# A nanobody against the helix and strand of Prp

A surface that mixes exposed valines with polar side chains poses a chemical problem: a binder has to cover the hydrocarbon without stranding the hydrogen-bonding groups beside it. The site here, a helix and a neighboring strand, belongs to the ribosomal processing cysteine protease Prp from unclassified Oscillospiraceae. All structures and outcomes below are model predictions, untested by experiment.

Target sequence: MIRATVYRRTADQSFKGLRILGHAGYEQYGKDIVCAGVSALVVNLVNAIEQLTDDPIVVQTDEAQGLIEFKFCRQAGHDATLLMQACIMGLEAIQQEHSDYIRLLFKEV

Starting nanobody: QVQLVESGGGLVQAEGSLRLSCLVSGDIEGYQNMGWYRQAPGKQREFVARITVLGLTLYADSVRGRFTISKDNSKKTLYLQMGSLQPEDTAVYYCRLRGVDDYWGQGTQVTVSS

The two are predicted to dock like this:
Amino acid sequence: MIRATVYRRTADQSFKGLRILGHAGYEQYGKDIVCAGVSALVVNLVNAIEQLTDDPIVVQTDEAQGLIEFKFCRQAGHDATLLMQACIMGLEAIQQEHSDYIRLLFKEV
Amino acid sequence: QVQLVESGGGLVQAEGSLRLSCLVSGDIEGYQNMGWYRQAPGKQREFVARITVLGLTLYADSVRGRFTISKDNSKKTLYLQMGSLQPEDTAVYYCRLRGVDDYWGQGTQVTVSS
């Protein structure tokens, strides 16, 4: 089971970050289409924020745990928010088709 | 406090090569783009190359194919391998780390003679 957590600020519901943790629970290494799809979306999100926006983030990874986590250092601007929304849309689509392998959660902090 | 120290600059003949290094020291609360910028006399500082936390590289058109950015996280060091150097590459080269705060090094001079 992959756990995807979207962090939001309580005060204004703006995005604070994203955490992906775990594995889909089937064959590892190139045969798990859910894990590959989630990773591609999140890796692209992190890279796009860094290359296309001026919003600083802190990134943590742990390959053994299937962890990718990032948090905005300051409130995200318009472009980073749009990139977050696009990634969340993709994660929701994967969950709709593969609900046994991914769970998308929202957490206010 | 974060400090960036560039090294590896110098004088080189056209078509020559140099490798720049940037050592990062101090506590890093946030980590994001590491990159190289350059400034020629009388010009604005311009982008040369960037590398993301996850390893994606980006280059200015003027250096693509000639320069290679890389990093060694265990040594906290950013590199710029510069090949096929031309007089137009003459500049002070700056290392940049953007995280919670925006950090710049003091710069290293690269001079390419014809």

Numbering is sequential along each chain, with no antibody scheme. Initially, the nanobody's CDR2 lay against the target helix carrying V43, V46, N47, E50 and Q51. CDR1 sat near the target's I57–T61 strand, and CDR3 reached its loop residues D54 and C73. Every edit was made in the nanobody, and each variant was compared with its parent, the best design up to that point.

## Y31N/L33 from N33: Y31N/N33L

Y31N/N33L, both in CDR1, increased predicted affinity and became the parent. Y31 had only grazed the target strand, whereas N31 made a backbone-to-backbone hydrogen bond with its V59. L33 packed against target E50, as N33 had. Elsewhere, binder Q32 settled on target V58, and binder L56 and R98 gained hydrogen bonds to the helix. Better seating of the loop may explain the gain, though neither edit was isolated.

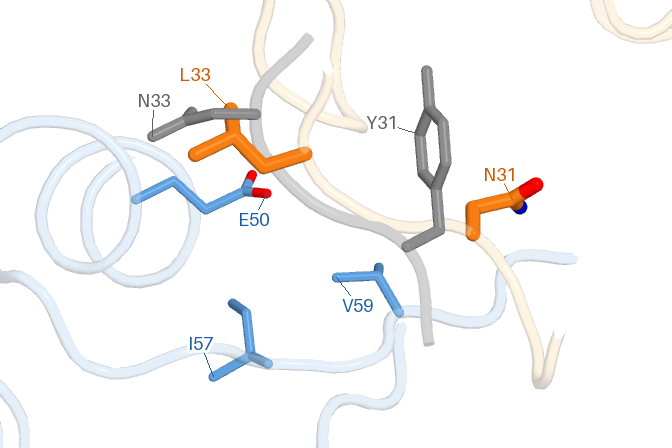
Y31N/N33L near target E50, I57 and V59, with old side chains gray, new ones orange and target residues blue. Dashes in these pictures mark polar contacts in a single prediction; the text counts only contacts that most of the models share.

## L33P/V100A

L33P/V100A came out behind in the prediction. P33 still touched target E50, and A100 in CDR3 improved on valine's glancing contacts, packing on target C73 and hydrogen-bonding to R74. However, binder Q32, L56 and R98 each lost a contact. Proline may have distorted CDR1, but either edit could be responsible.

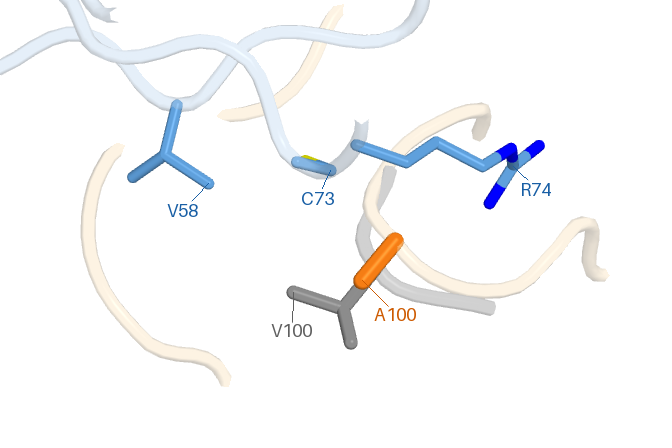
V100A beside target V58, C73 and R74.

## L33Q/R50Q

With L33Q/R50Q, computed binding was essentially unchanged, and the parent stayed. Q33 added a hydrogen bond to the backbone of target E50, while the shorter Q50 in CDR2 lost arginine's bond to target Q51. Binder R98 also gave up its bond to E50 and its salt bridge with target D54. Gains and losses may have canceled.

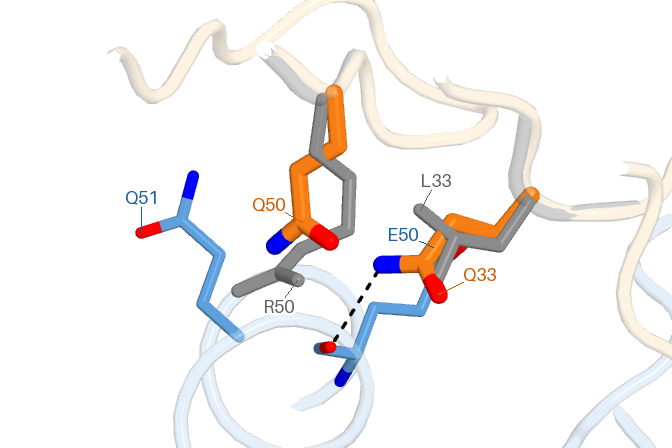
L33Q/R50Q beside target E50 and Q51.

## T52K

T52K, in CDR2, sharply decreased predicted affinity. Threonine had hydrogen-bonded to target N47 while packing on E50 and Q51; with lysine, the complex could not be placed reliably. A nearby glutamate might seem inviting, but a long, charged side chain probably cannot fit where the compact threonine met the helix.

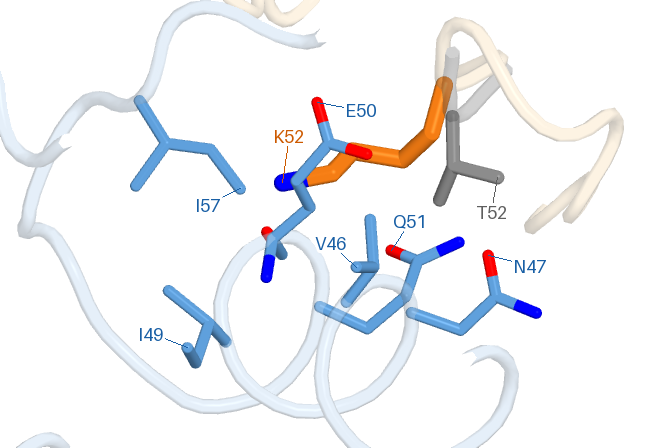
T52K laid onto the parent's pose, with target N47, E50 and Q51 among the residues drawn.

## V53L

V53L was a far poorer predicted binder. This CDR2 valine had packed between target E50 and V59, bonding to E50 through its own backbone. Leucine left no dependable binding mode. Since both are hydrophobic, the extra reach seems the likely problem at this junction of helix and strand.

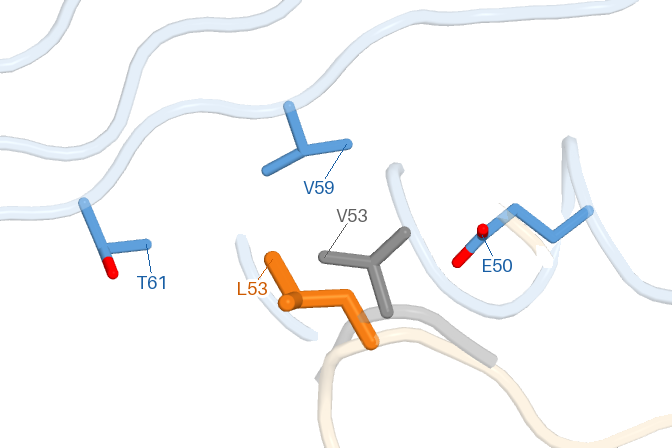
V53L beside target E50, V59 and T61.

## Q32I/V53R

Computed binding fell steeply with Q32I/V53R. Binder Q32 had rested on target V58 and binder V53 on target E50 and V59, but the variant had no well-defined position. Arginine would plausibly crowd the same space as leucine, although a cost from I32 cannot be excluded.

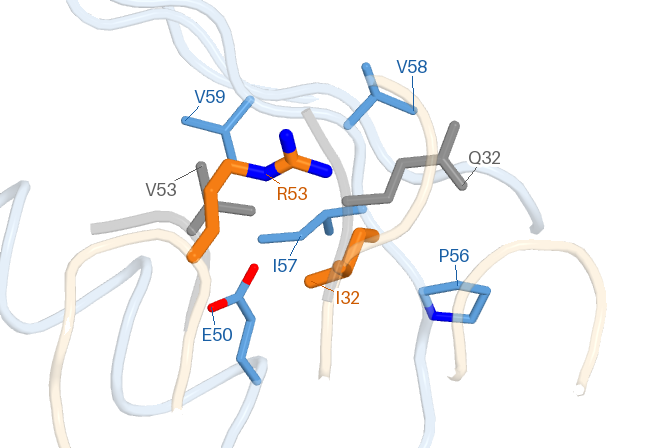
Q32I/V53R near target E50 and P56–V59.

## G30R/L54I

G30R/L54I was computed to be strongly unfavorable, with no reliable pose. G30 in CDR1 had skimmed the target strand, and L54 in CDR2 had covered target V43 and V46. Isoleucine branches closer to the backbone and may fit those valines badly; losing glycine's flexibility could also have hurt.

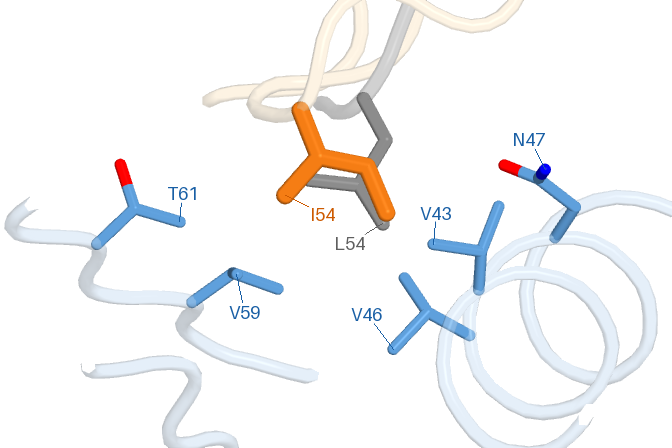
L54I near target V43, V46, N47, V59 and T61.

## L54I/T57H

L54I/T57H came out far behind in the prediction, again without a credible complex. Binder T57, in CDR2, had only brushed target Q51. Two large losses sharing L54I suggested that the target's valine patch preferred leucine's shape, though that edit was never tested alone.

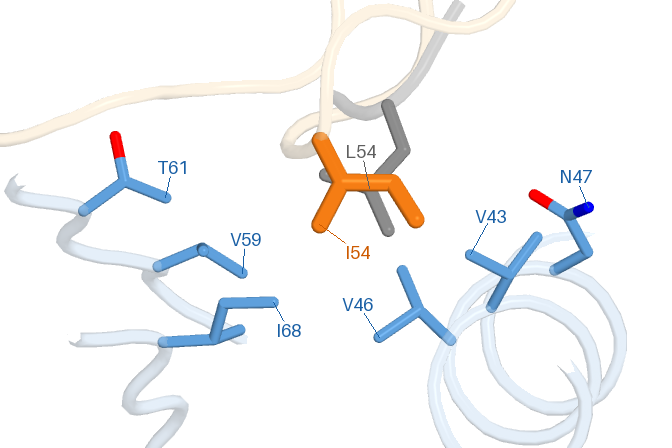
L54I with target V43, V46, N47, V59, T61 and I68.

## N31P/L56F

Predicted affinity dropped heavily for N31P/L56F, and the pose became uncertain. Proline lacks an amide hydrogen, so it may have disrupted binder N31's backbone pairing with target V59. In CDR2, L56 had packed on target N47 and bonded through its backbone to Q51, where a rigid ring might fit poorly.

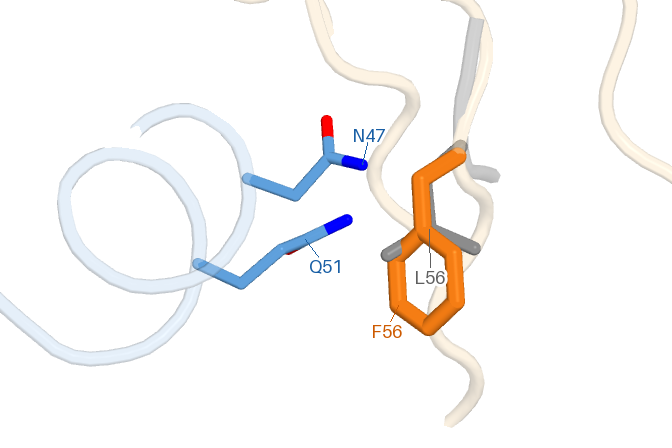
L56F beside target N47 and Q51.

## T57K/G99Y

T57K/G99Y was a poorer predicted binder. K57 found no lasting contact. Y99 in CDR3 reached target V58, which glycine had not, but binder Q32 lost its packing there and binder L56 lost its bond to target Q51. The tyrosine may have displaced an existing contact.

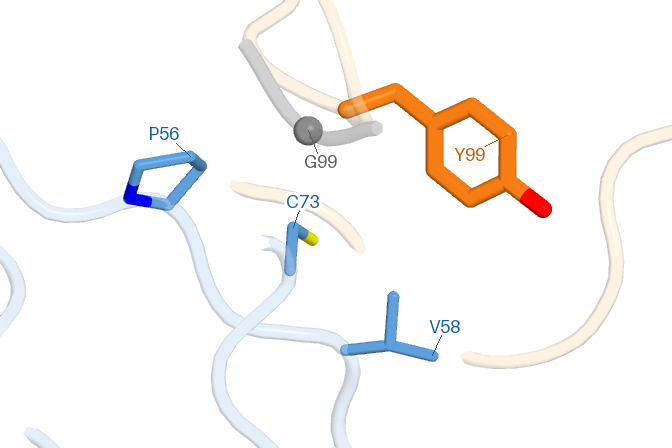
G99Y near target P56, V58 and C73.

## G30E/R98D

G30E/R98D made computed binding go down markedly, leaving no trustworthy pose. R98 in CDR3 had hydrogen-bonded to the backbones of target E50 and T53 and formed a salt bridge with D54. Aspartate cannot donate those bonds and would face an acidic surface. That is a plausible cause, though G30E may have contributed.

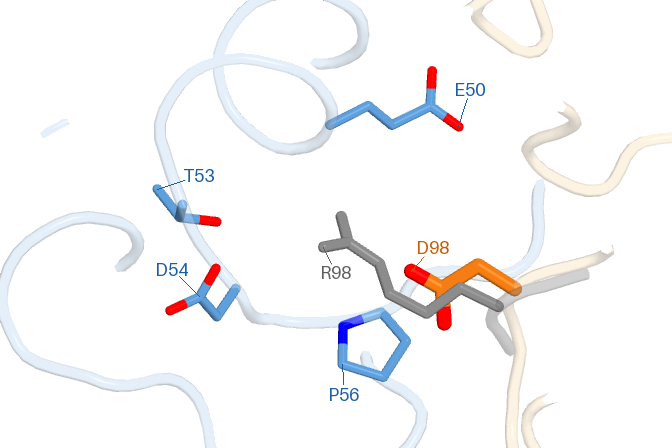
R98D near target E50, T53, D54 and P56.

## V53S

V53S came out ahead in the prediction and was carried forward. Serine kept the backbone bond to target E50 and the packing on V59, and its hydroxyl added a second hydrogen bond to E50. Binder E29 also picked up target V58. This single edit suggested that the tight junction suited a small donor better than more hydrocarbon.

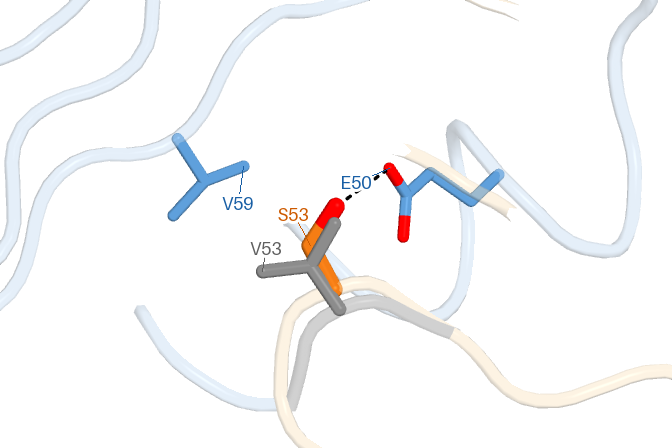
V53S beside target E50 and V59.

## S53L/G99F

For S53L/G99F, predicted affinity decreased greatly, and no convincing complex emerged. Leucine removed the hydroxyl that bonded to target E50 and repeated a substitution already costly on its own. Any effect of F99, replacing a glycine that skimmed target P56 and C73, could not be separated.

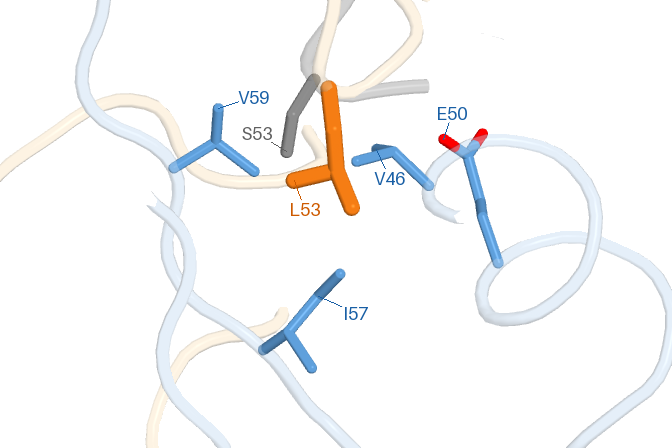
S53L near target V46, E50, I57 and V59.

## Q32V/D102P

Q32V/D102P was computed to be favorable and became the parent. V32 packed on target V58 as glutamine had, now pairing two nonpolar side chains. CDR3 position 102 had no persistent target contact before or after, so any effect of proline was presumably conformational. Binder L33 and R50 gained hydrogen bonds to target E50 and Q51, respectively, while binder E29 left V58. Binder R98 traded its contacts with target D54, salt bridge included, for packing on P56. Neither edit can take sole credit.

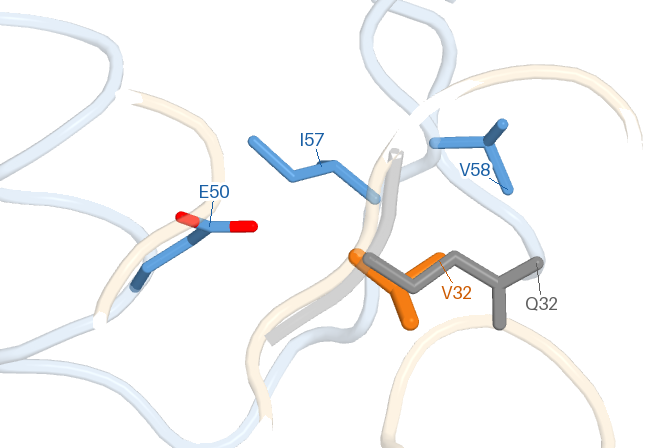
Q32V near target E50, I57 and V58.

## S53N/G99Q

S53N/G99Q was a much poorer predicted binder and could not be positioned with confidence. Asparagine can donate hydrogen bonds, but it may have been too bulky for serine's place between target E50 and V59. Q99 also added bulk near target P56 and C73, so the cause remained ambiguous.

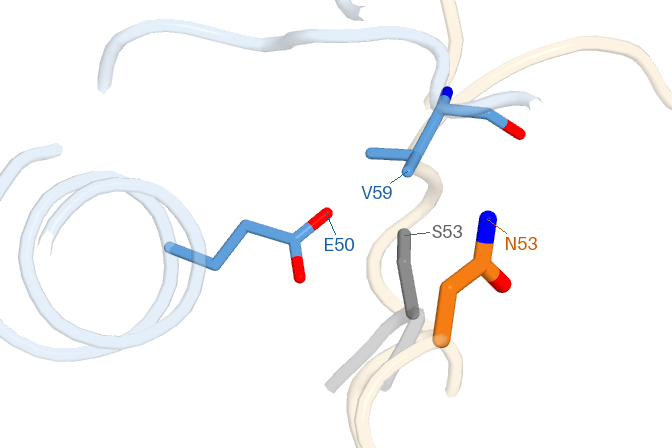
S53N laid onto the parent's pose, beside target E50 and V59.

## G30Y/R50Y

Computed binding went down substantially with G30Y/R50Y. Y30 made no stable contact. Y50 packed on target Q51 but lost arginine's hydrogen bonds to both its side chain and its backbone. Binder L33, T52 and L56 also lost helix contacts, suggesting a loosened grip that binder E29's return to target V58 did not offset.

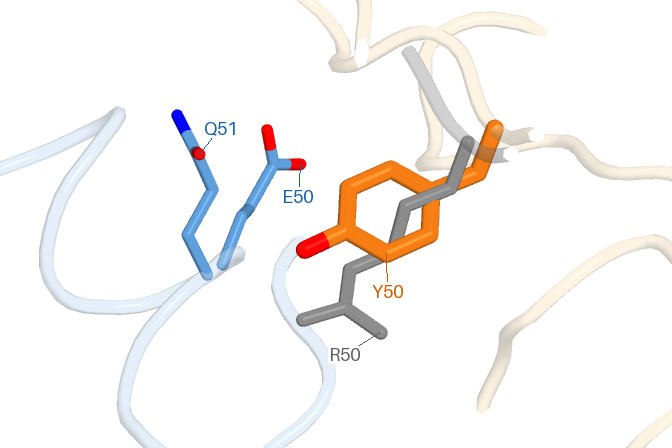
R50Y beside target E50 and Q51.

## What the target wants

The best design carried Y31N/Q32V/N33L/V53S/D102P and was a far better predicted binder than the start, with a confidently modelled interface.

Final nanobody: QVQLVESGGGLVQAEGSLRLSCLVSGDIEGNVLMGWYRQAPGKQREFVARITSLGLTLYADSVRGRFTISKDNSKKTLYLQMGSLQPEDTAVYYCRLRGVDPYWGQGTQVTVSS

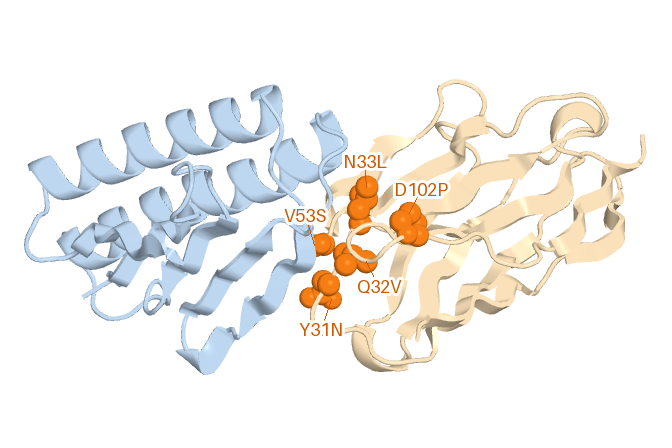
The final complex, with the target pale blue, the binder pale orange and side chains that differ from the start as orange spheres.

The predictions favor a close-fitting CDR2 on the target helix: compact T52 bonding to target N47, small S53 donating to target E50, and L54 covering target V43 and V46. Binder L56 and L58 flank these, against target N47 and Q51. In CDR1, they favor N31 pairing backbones with target V59, with modest nonpolar side chains at 32 and 33 against target V58 and E50. Binder R50 and R98 supply hydrogen bonds around the helix end, although the salt bridge to target D54 appeared dispensable.

The clearest things to avoid are lysine at binder position 52 and leucine at 53, and probably anything bulky at either. Evidence from paired edits also argues, less firmly, against isoleucine at 54, an acid at 98, proline at 31 or 33, and large replacements for glycines 30 and 99.